Side-chain replacements in a minibinder against an Anaerobacillus rubrerythrin-domain protein

The target was a rubrerythrin diiron-binding domain-containing protein from Anaerobacillus, possibly a single domain of it, with the sequence: MYYQNYFLRGTTSQDISILLTLIIEVVRHEAITELTFDYLKVIAQDQRDEKLLQSMLEDEREHFNELKKIYFSLTGKKAEGDPPQFEIPESYIAGIEGLYFQKLEILSIYKKMRNLSPYVYIRELVADFIHDELRHLTMLNHILINNCLKDRTFALYPSPIYQHDLFS

The site combined a helical surface with a neighbouring loop. It faced helices 2 and 3 of an 81-residue minibinder, whose starting sequence was: NEKKEEKEELKEEVEEQLKYLEELVKKSGNPEVKKQLDFAKKLLKMAEDKDDKDDYGNVIKLLKIVKKKLSYLIEYAEREQ

This is the structural model for those sequences.
């Protein structure tokens, strides 16, 4: 009873309007997100990087699809994005860094959605999206670290003569 | 040879999309769509450079990116009329 009254008091038409605006703000990035991941996968020279990037893209597709479903259920209208403003990044690393900062911005938007939504199912869904984006940031940092190590300035794998099992 | 045939089919599709999108941009005059069309041509140039090296796998991947970008731009330009 007490919990129900608090929850019902939080729903206004203004709250729904703001939620819809935030959904569109995310969905407008769909085309550039798809193109960015596709391009970075093409120029990645490490198969592990390709697999990580593909996994992130699959999560992003799910996020866009779910947000579009919410938007349609509330408005009866299709959520549509902007024309893709995709430019070729200066390098693979520059592209990975650009994606990292884009995800920081998207996290900020998801946090607002979670705080504003009066619907439990939307708050739970967006919390999952926030978790995915945080996981993606960790994966992007891993890609950056691996590319620094490939620069051979800091070789981490010694010759077989230093392996522990050879002297045990 | 299946890769070469797939590449040639993608090239034809991209050229048809480019021609159609250029007509749409000419009618609308939208400078942002024109800018994005020019970026799509830069991607196509990258694919053509790899084609000269017989790297069909990467050429196909780049052509698919160009096709996807042009498809988004065409959809947007058609909405503007």

All structures and binding outcomes were computed, and none was measured. Each step was made on the best design so far, called the parent sequence. Residues belong to the binder unless identified as the target's.

In step 1, I65V+K69L was predicted to help binding greatly. On helix 3, K69 had packed against target L35 and hydrogen-bonded to the backbone of target P84. Leucine gave up that bond but packed against both residues, plausibly a better match for this nonpolar patch. The smaller V65 kept target D38 and lost target Y39. Both replacements were carried forward, their separate contributions unknown.

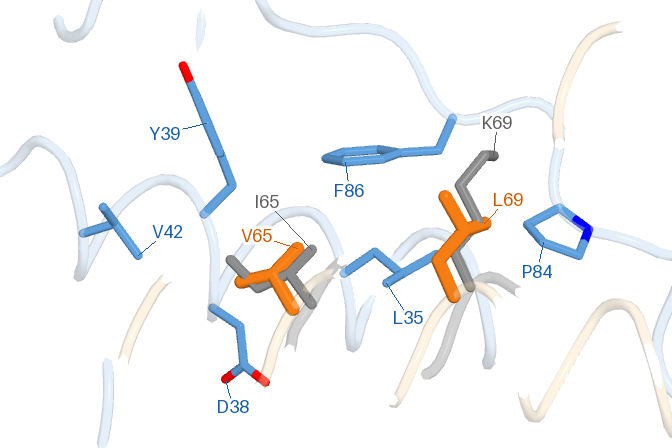
I65V+K69L near target L35, D38, Y39 and P84, with old side chains gray, new ones orange and target residues blue. Only one of the repeated predictions is pictured each time, with dashes for its possible hydrogen bonds; a bond that most other predictions lack is treated as absent in the text.

With V65R+Y72N+E75K, step 2 gave a predicted interface far worse than that of the parent sequence. The binder could not be placed reliably, so its new contacts were unknown. Arginine may have been too bulky at position 65, and asparagine removed the ring that had rested on target A31 and P84.

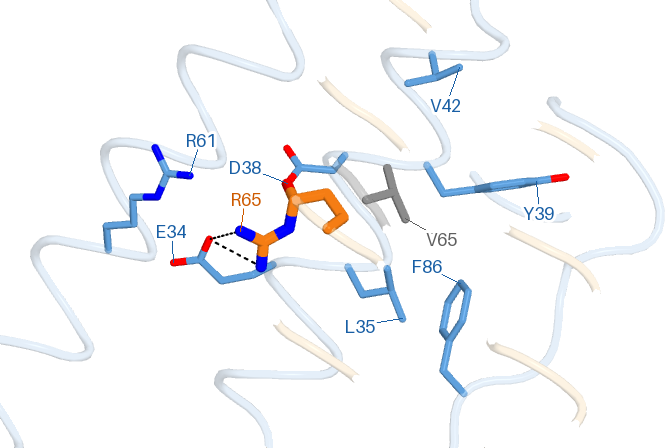
V65R beside target L35, D38, Y39 and V42.

Step 3 introduced K35E+N58K+L69A, and predicted affinity went down. Alanine still touched target L35 but no longer reached target P84, suggesting that position 69 needed enough length to span both. Positions 35 and 58 made little contact before or after.

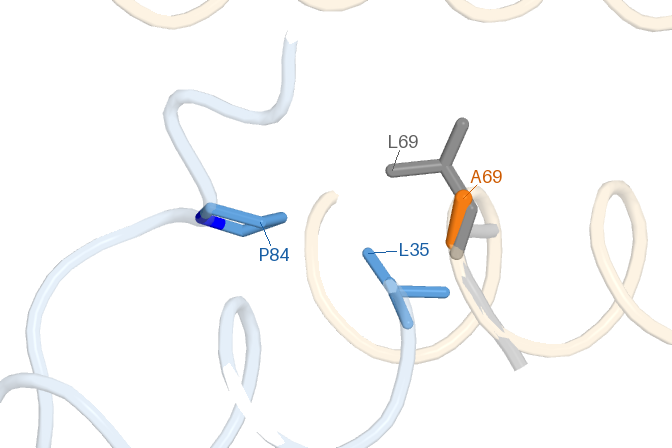
L69A with target L35 and P84.

In terms of predicted binding, F39N+Y76K in step 4 left the design about on par with the parent sequence, which was retained. On helix 2, F39 had lain against target F86, E87 and I88. Asparagine instead hydrogen-bonded to the backbone of target F86, perhaps offsetting the lost packing. K76 rested on target P83, as the tyrosine had.

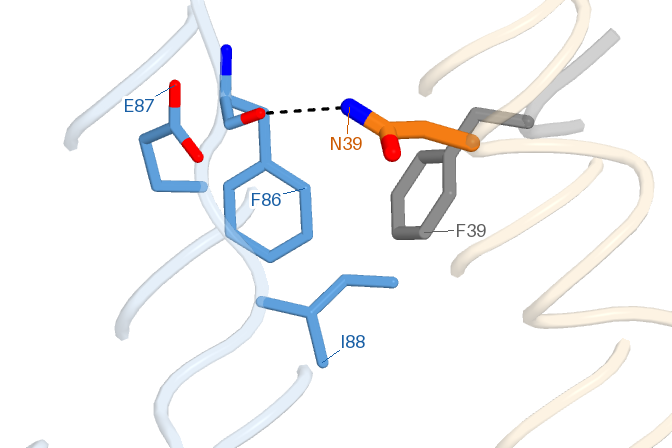
F39N beside target F86, E87 and I88.

In step 5, Q36M+E75Y+R79K was predicted to reduce affinity sharply. Methionine preserved the packing along target P84, Q85 and F86 but lacked the amide that had bonded to the target F86 backbone. K79 kept the salt bridge to target E80 but lost a bond to the target G81 backbone. New hydrogen bonds from Y75 and Y76 apparently did not compensate.

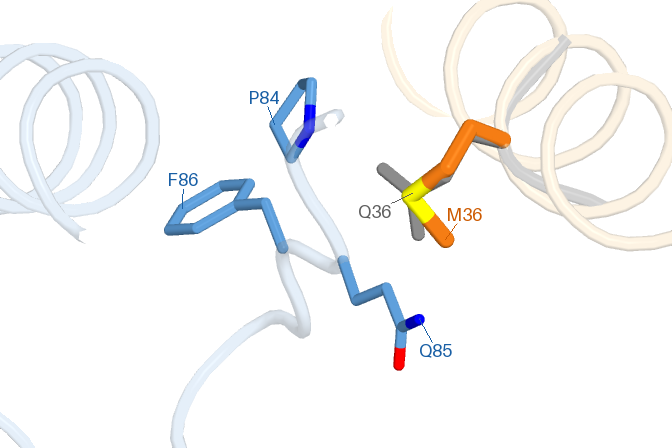
Q36M alongside target P84, Q85 and F86.

For this binder, K68E+Y72M+Y76N in step 6 was expected to hinder binding severely. No dependable binding mode emerged. K68 had formed salt bridges with target E34 and D38, so glutamate probably turned attraction into repulsion. The rings lying on target P83 and P84 were removed at the same time.

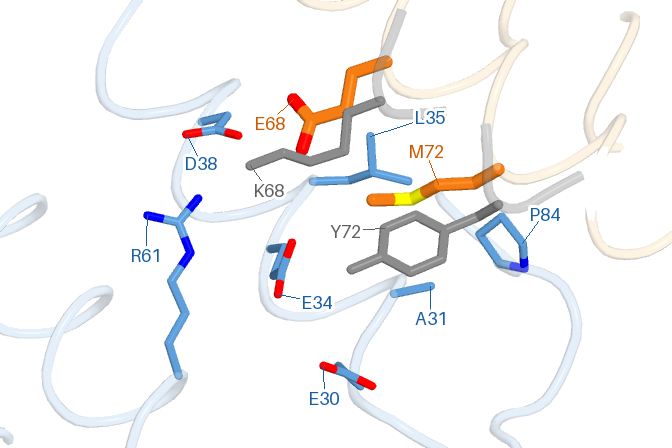
K68E+Y72M with target A31, E34, D38 and P84.

The modelled interface for M46I+L69E, in step 7, was worse than that of the parent sequence. Glutamate lost target P84 and set a charge against target L35, probably a poor fit for a nonpolar surface. Position 46 remained marginal, while the salt bridge from K61 to target E50 disappeared.

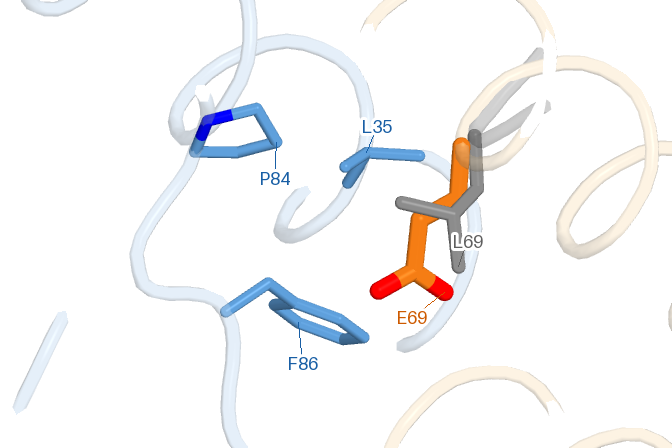
L69E near target L35, P84 and F86.

Step 8 introduced F39I+K42E+Y72W, and predicted affinity went up. The larger tryptophan ring kept target A31 and P84 and also reached target E30. I39 held target F86 and I88, while E42 gained packing on target I88. K35 also formed a salt bridge with target E87, and L43 met target Y39. Broader coverage may explain the gain, although no replacement was isolated. All three entered the parent sequence.

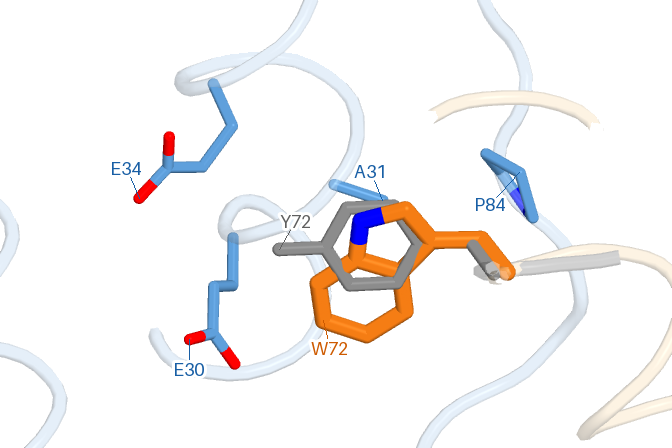
Y72W among target E30, A31, E34 and P84.

In step 9, L43I+K68Q made the binder inferior to the new parent sequence in predicted binding. Glutamine stayed against target L35 but lost both salt bridges to target E34 and D38. I43 kept target I88 and exchanged target Y39 for target F86. Either change could have been responsible.

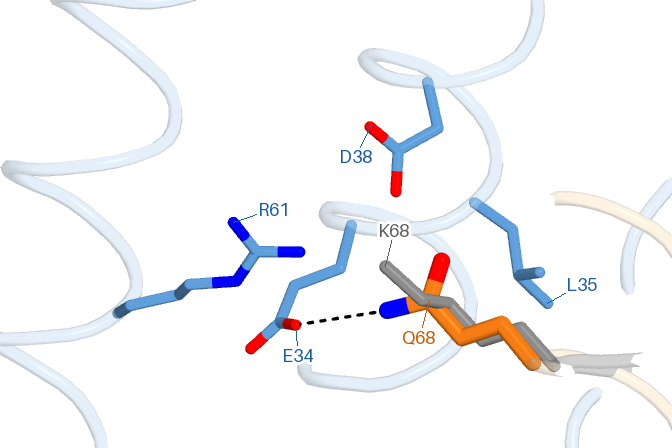
K68Q with target E34, L35, D38 and R61.

In step 10, Q36L+R79H was predicted to lower affinity greatly. Leucine touched only target P84, losing the backbone hydrogen bond and the packing on target Q85 and F86. Histidine made no lasting contact where arginine had engaged target E80 and G81. Two polar attachments to the loop were thus removed together.

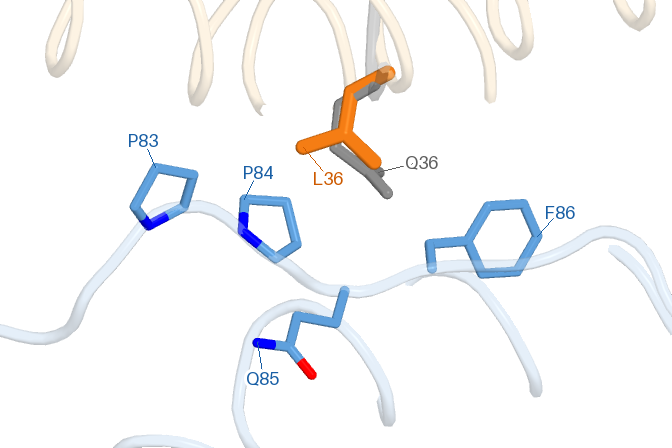
Q36L beside target P83, P84, Q85 and F86.

V33P+Q36M+Y76N, in step 11, was expected to hinder binding markedly. Methionine again lacked the bond to the target F86 backbone. Proline lost the valine's contact with target P83 and may have distorted helix 2, while N76 kept target P83 but lost target D82.

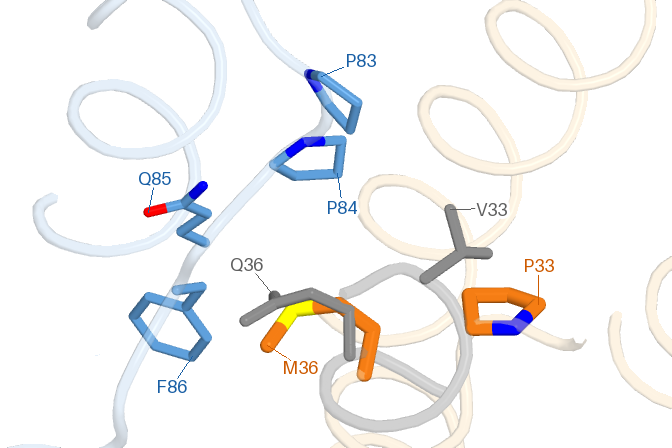
V33P+Q36M along target P83, P84, Q85 and F86.

For E32M+L62A+K68M in step 12, the computed interface was far poorer than that of the parent sequence. M68 lay against target E34 and L35 but could form no salt bridges, and A62 fell short of target Y39. K35 also lost its pairing with target E87. These losses seemingly outweighed the packing of M32 on target P83 and Q85.

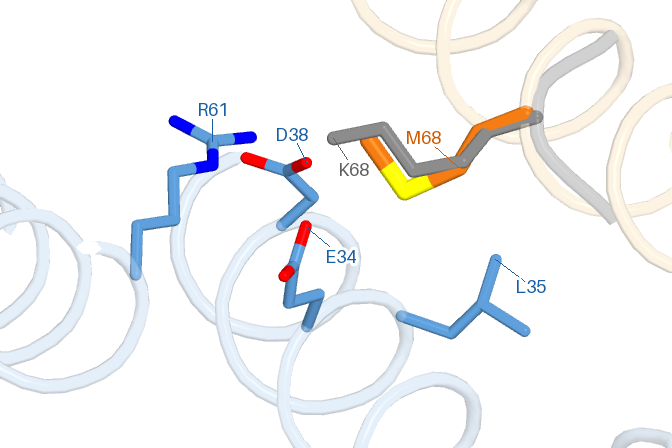
K68M near target E34, L35, D38 and R61.

Step 13 introduced K35W+L43F, and predicted affinity fell steeply. Tryptophan traded the salt bridge to target E87 for packing, and phenylalanine added target F86 to the leucine's contacts. However, I39 lost target F86 and W72 lost target E30, hinting that the added bulk disturbed the fit elsewhere.

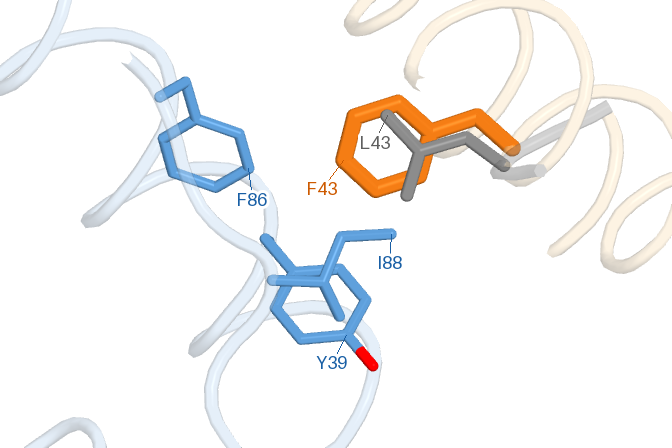
L43F among target Y39, F86 and I88.

As to modelled binding, I39M+L43I in step 14 left the design inferior to the parent sequence. M39 retained only target I88, and I43 again took up target F86 at the expense of target Y39. The salt bridge from K35 was also lost. Both new residues were hydrophobic, so shape probably mattered here as well.

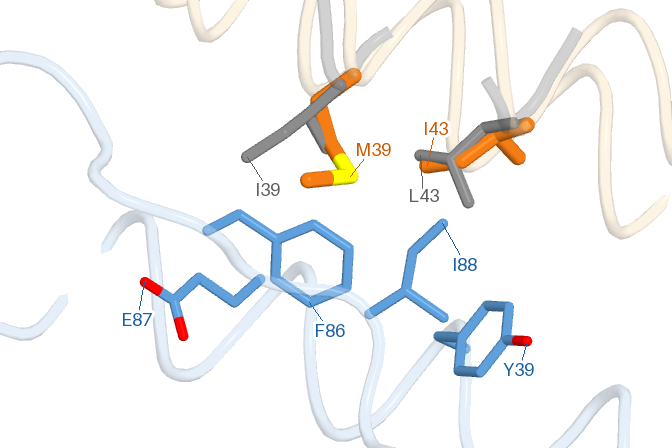
I39M+L43I with target Y39, F86, E87 and I88.

In step 15, L43N+K61R+K68F was predicted to reduce affinity drastically. The complex was too uncertain for contacts to be assigned. Likely liabilities were a polar residue facing target Y39 and I88, and an uncharged ring facing target E34 and D38. R61 kept the charge that had paired with target E50.

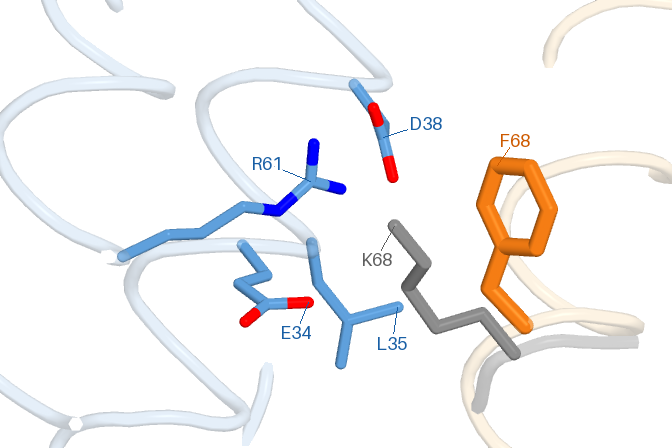
K68F beside target E34, L35, D38 and R61.

For this binder, E32Q+N58D+E75Y in step 16 was predicted to be roughly neutral for binding, and it was not kept. Positions 32 and 58 only grazed the target before and after. Y75 hydrogen-bonded to target E80, and Y76 to the backbone of target G81 and D82. The contacts did not explain why these bonds brought no gain.

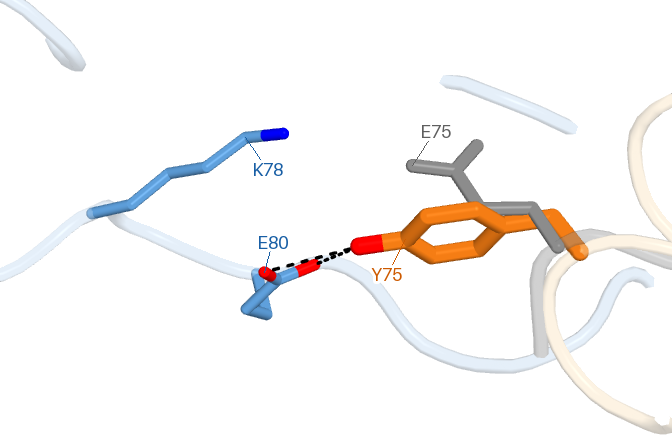
E75Y with target K78 and E80.

The predicted interface for N58R+R79V, in step 17, was about equal to that of the parent sequence, which stood. Valine gave up the contacts with target E80 and G81, while R58 hydrogen-bonded to the backbone of target V42. Either that bond compensated, or R79 contributed little and the losses in steps 5 and 10 arose mainly at position 36.

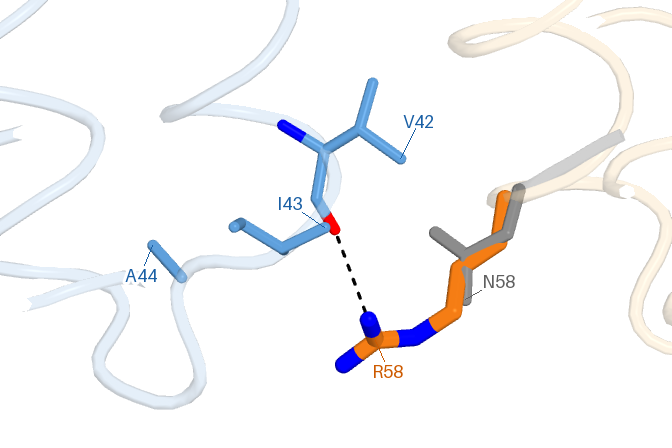
N58R near target V42, I43 and A44.

The best design came from step 8, carried F39I+K42E+I65V+K69L+Y72W, and was predicted to bind far better than the starting design, through a confidently modelled interface. Its sequence was: NEKKEEKEELKEEVEEQLKYLEELVKKSGNPEVKKQLDIAKELLKMAEDKDDKDDYGNVIKLLKVVKKLLSWLIEYAEREQ

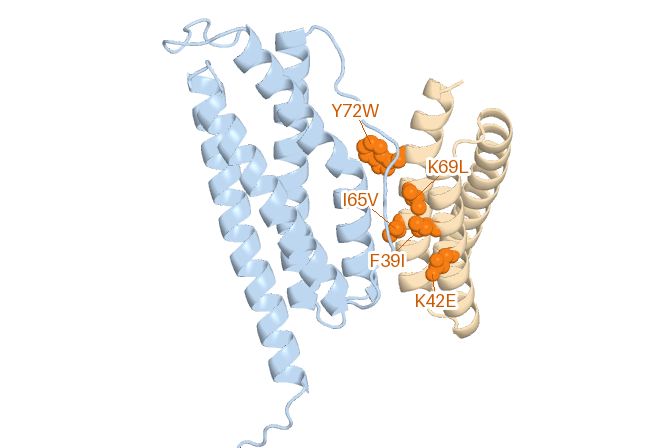
The whole final complex, with the target pale blue, the binder pale orange and side chains that differ from the start as orange spheres.

Because replacements always came in groups, the preferences of single positions remained inferences. The predictions favored two polar anchors: the amide of Q36 bonding to the target F86 backbone, and the positive charge of K68 pairing with target E34 and D38. Every design that replaced either fared worse. Around them, the predictions favored well-fitted hydrophobic side chains: leucine at 69 spanning target L35 and P84, a large aromatic ring at 72 over target A31 and P84, leucine at 43 against target Y39 and I88, and a compact residue at 65. Positions 32, 39, 58, 75, 76 and 79 each accepted a change in at least one combination. The changes to avoid were removing either anchor, shortening or charging position 69, altering the shape or polarity of position 43, and giving up the ring at 72.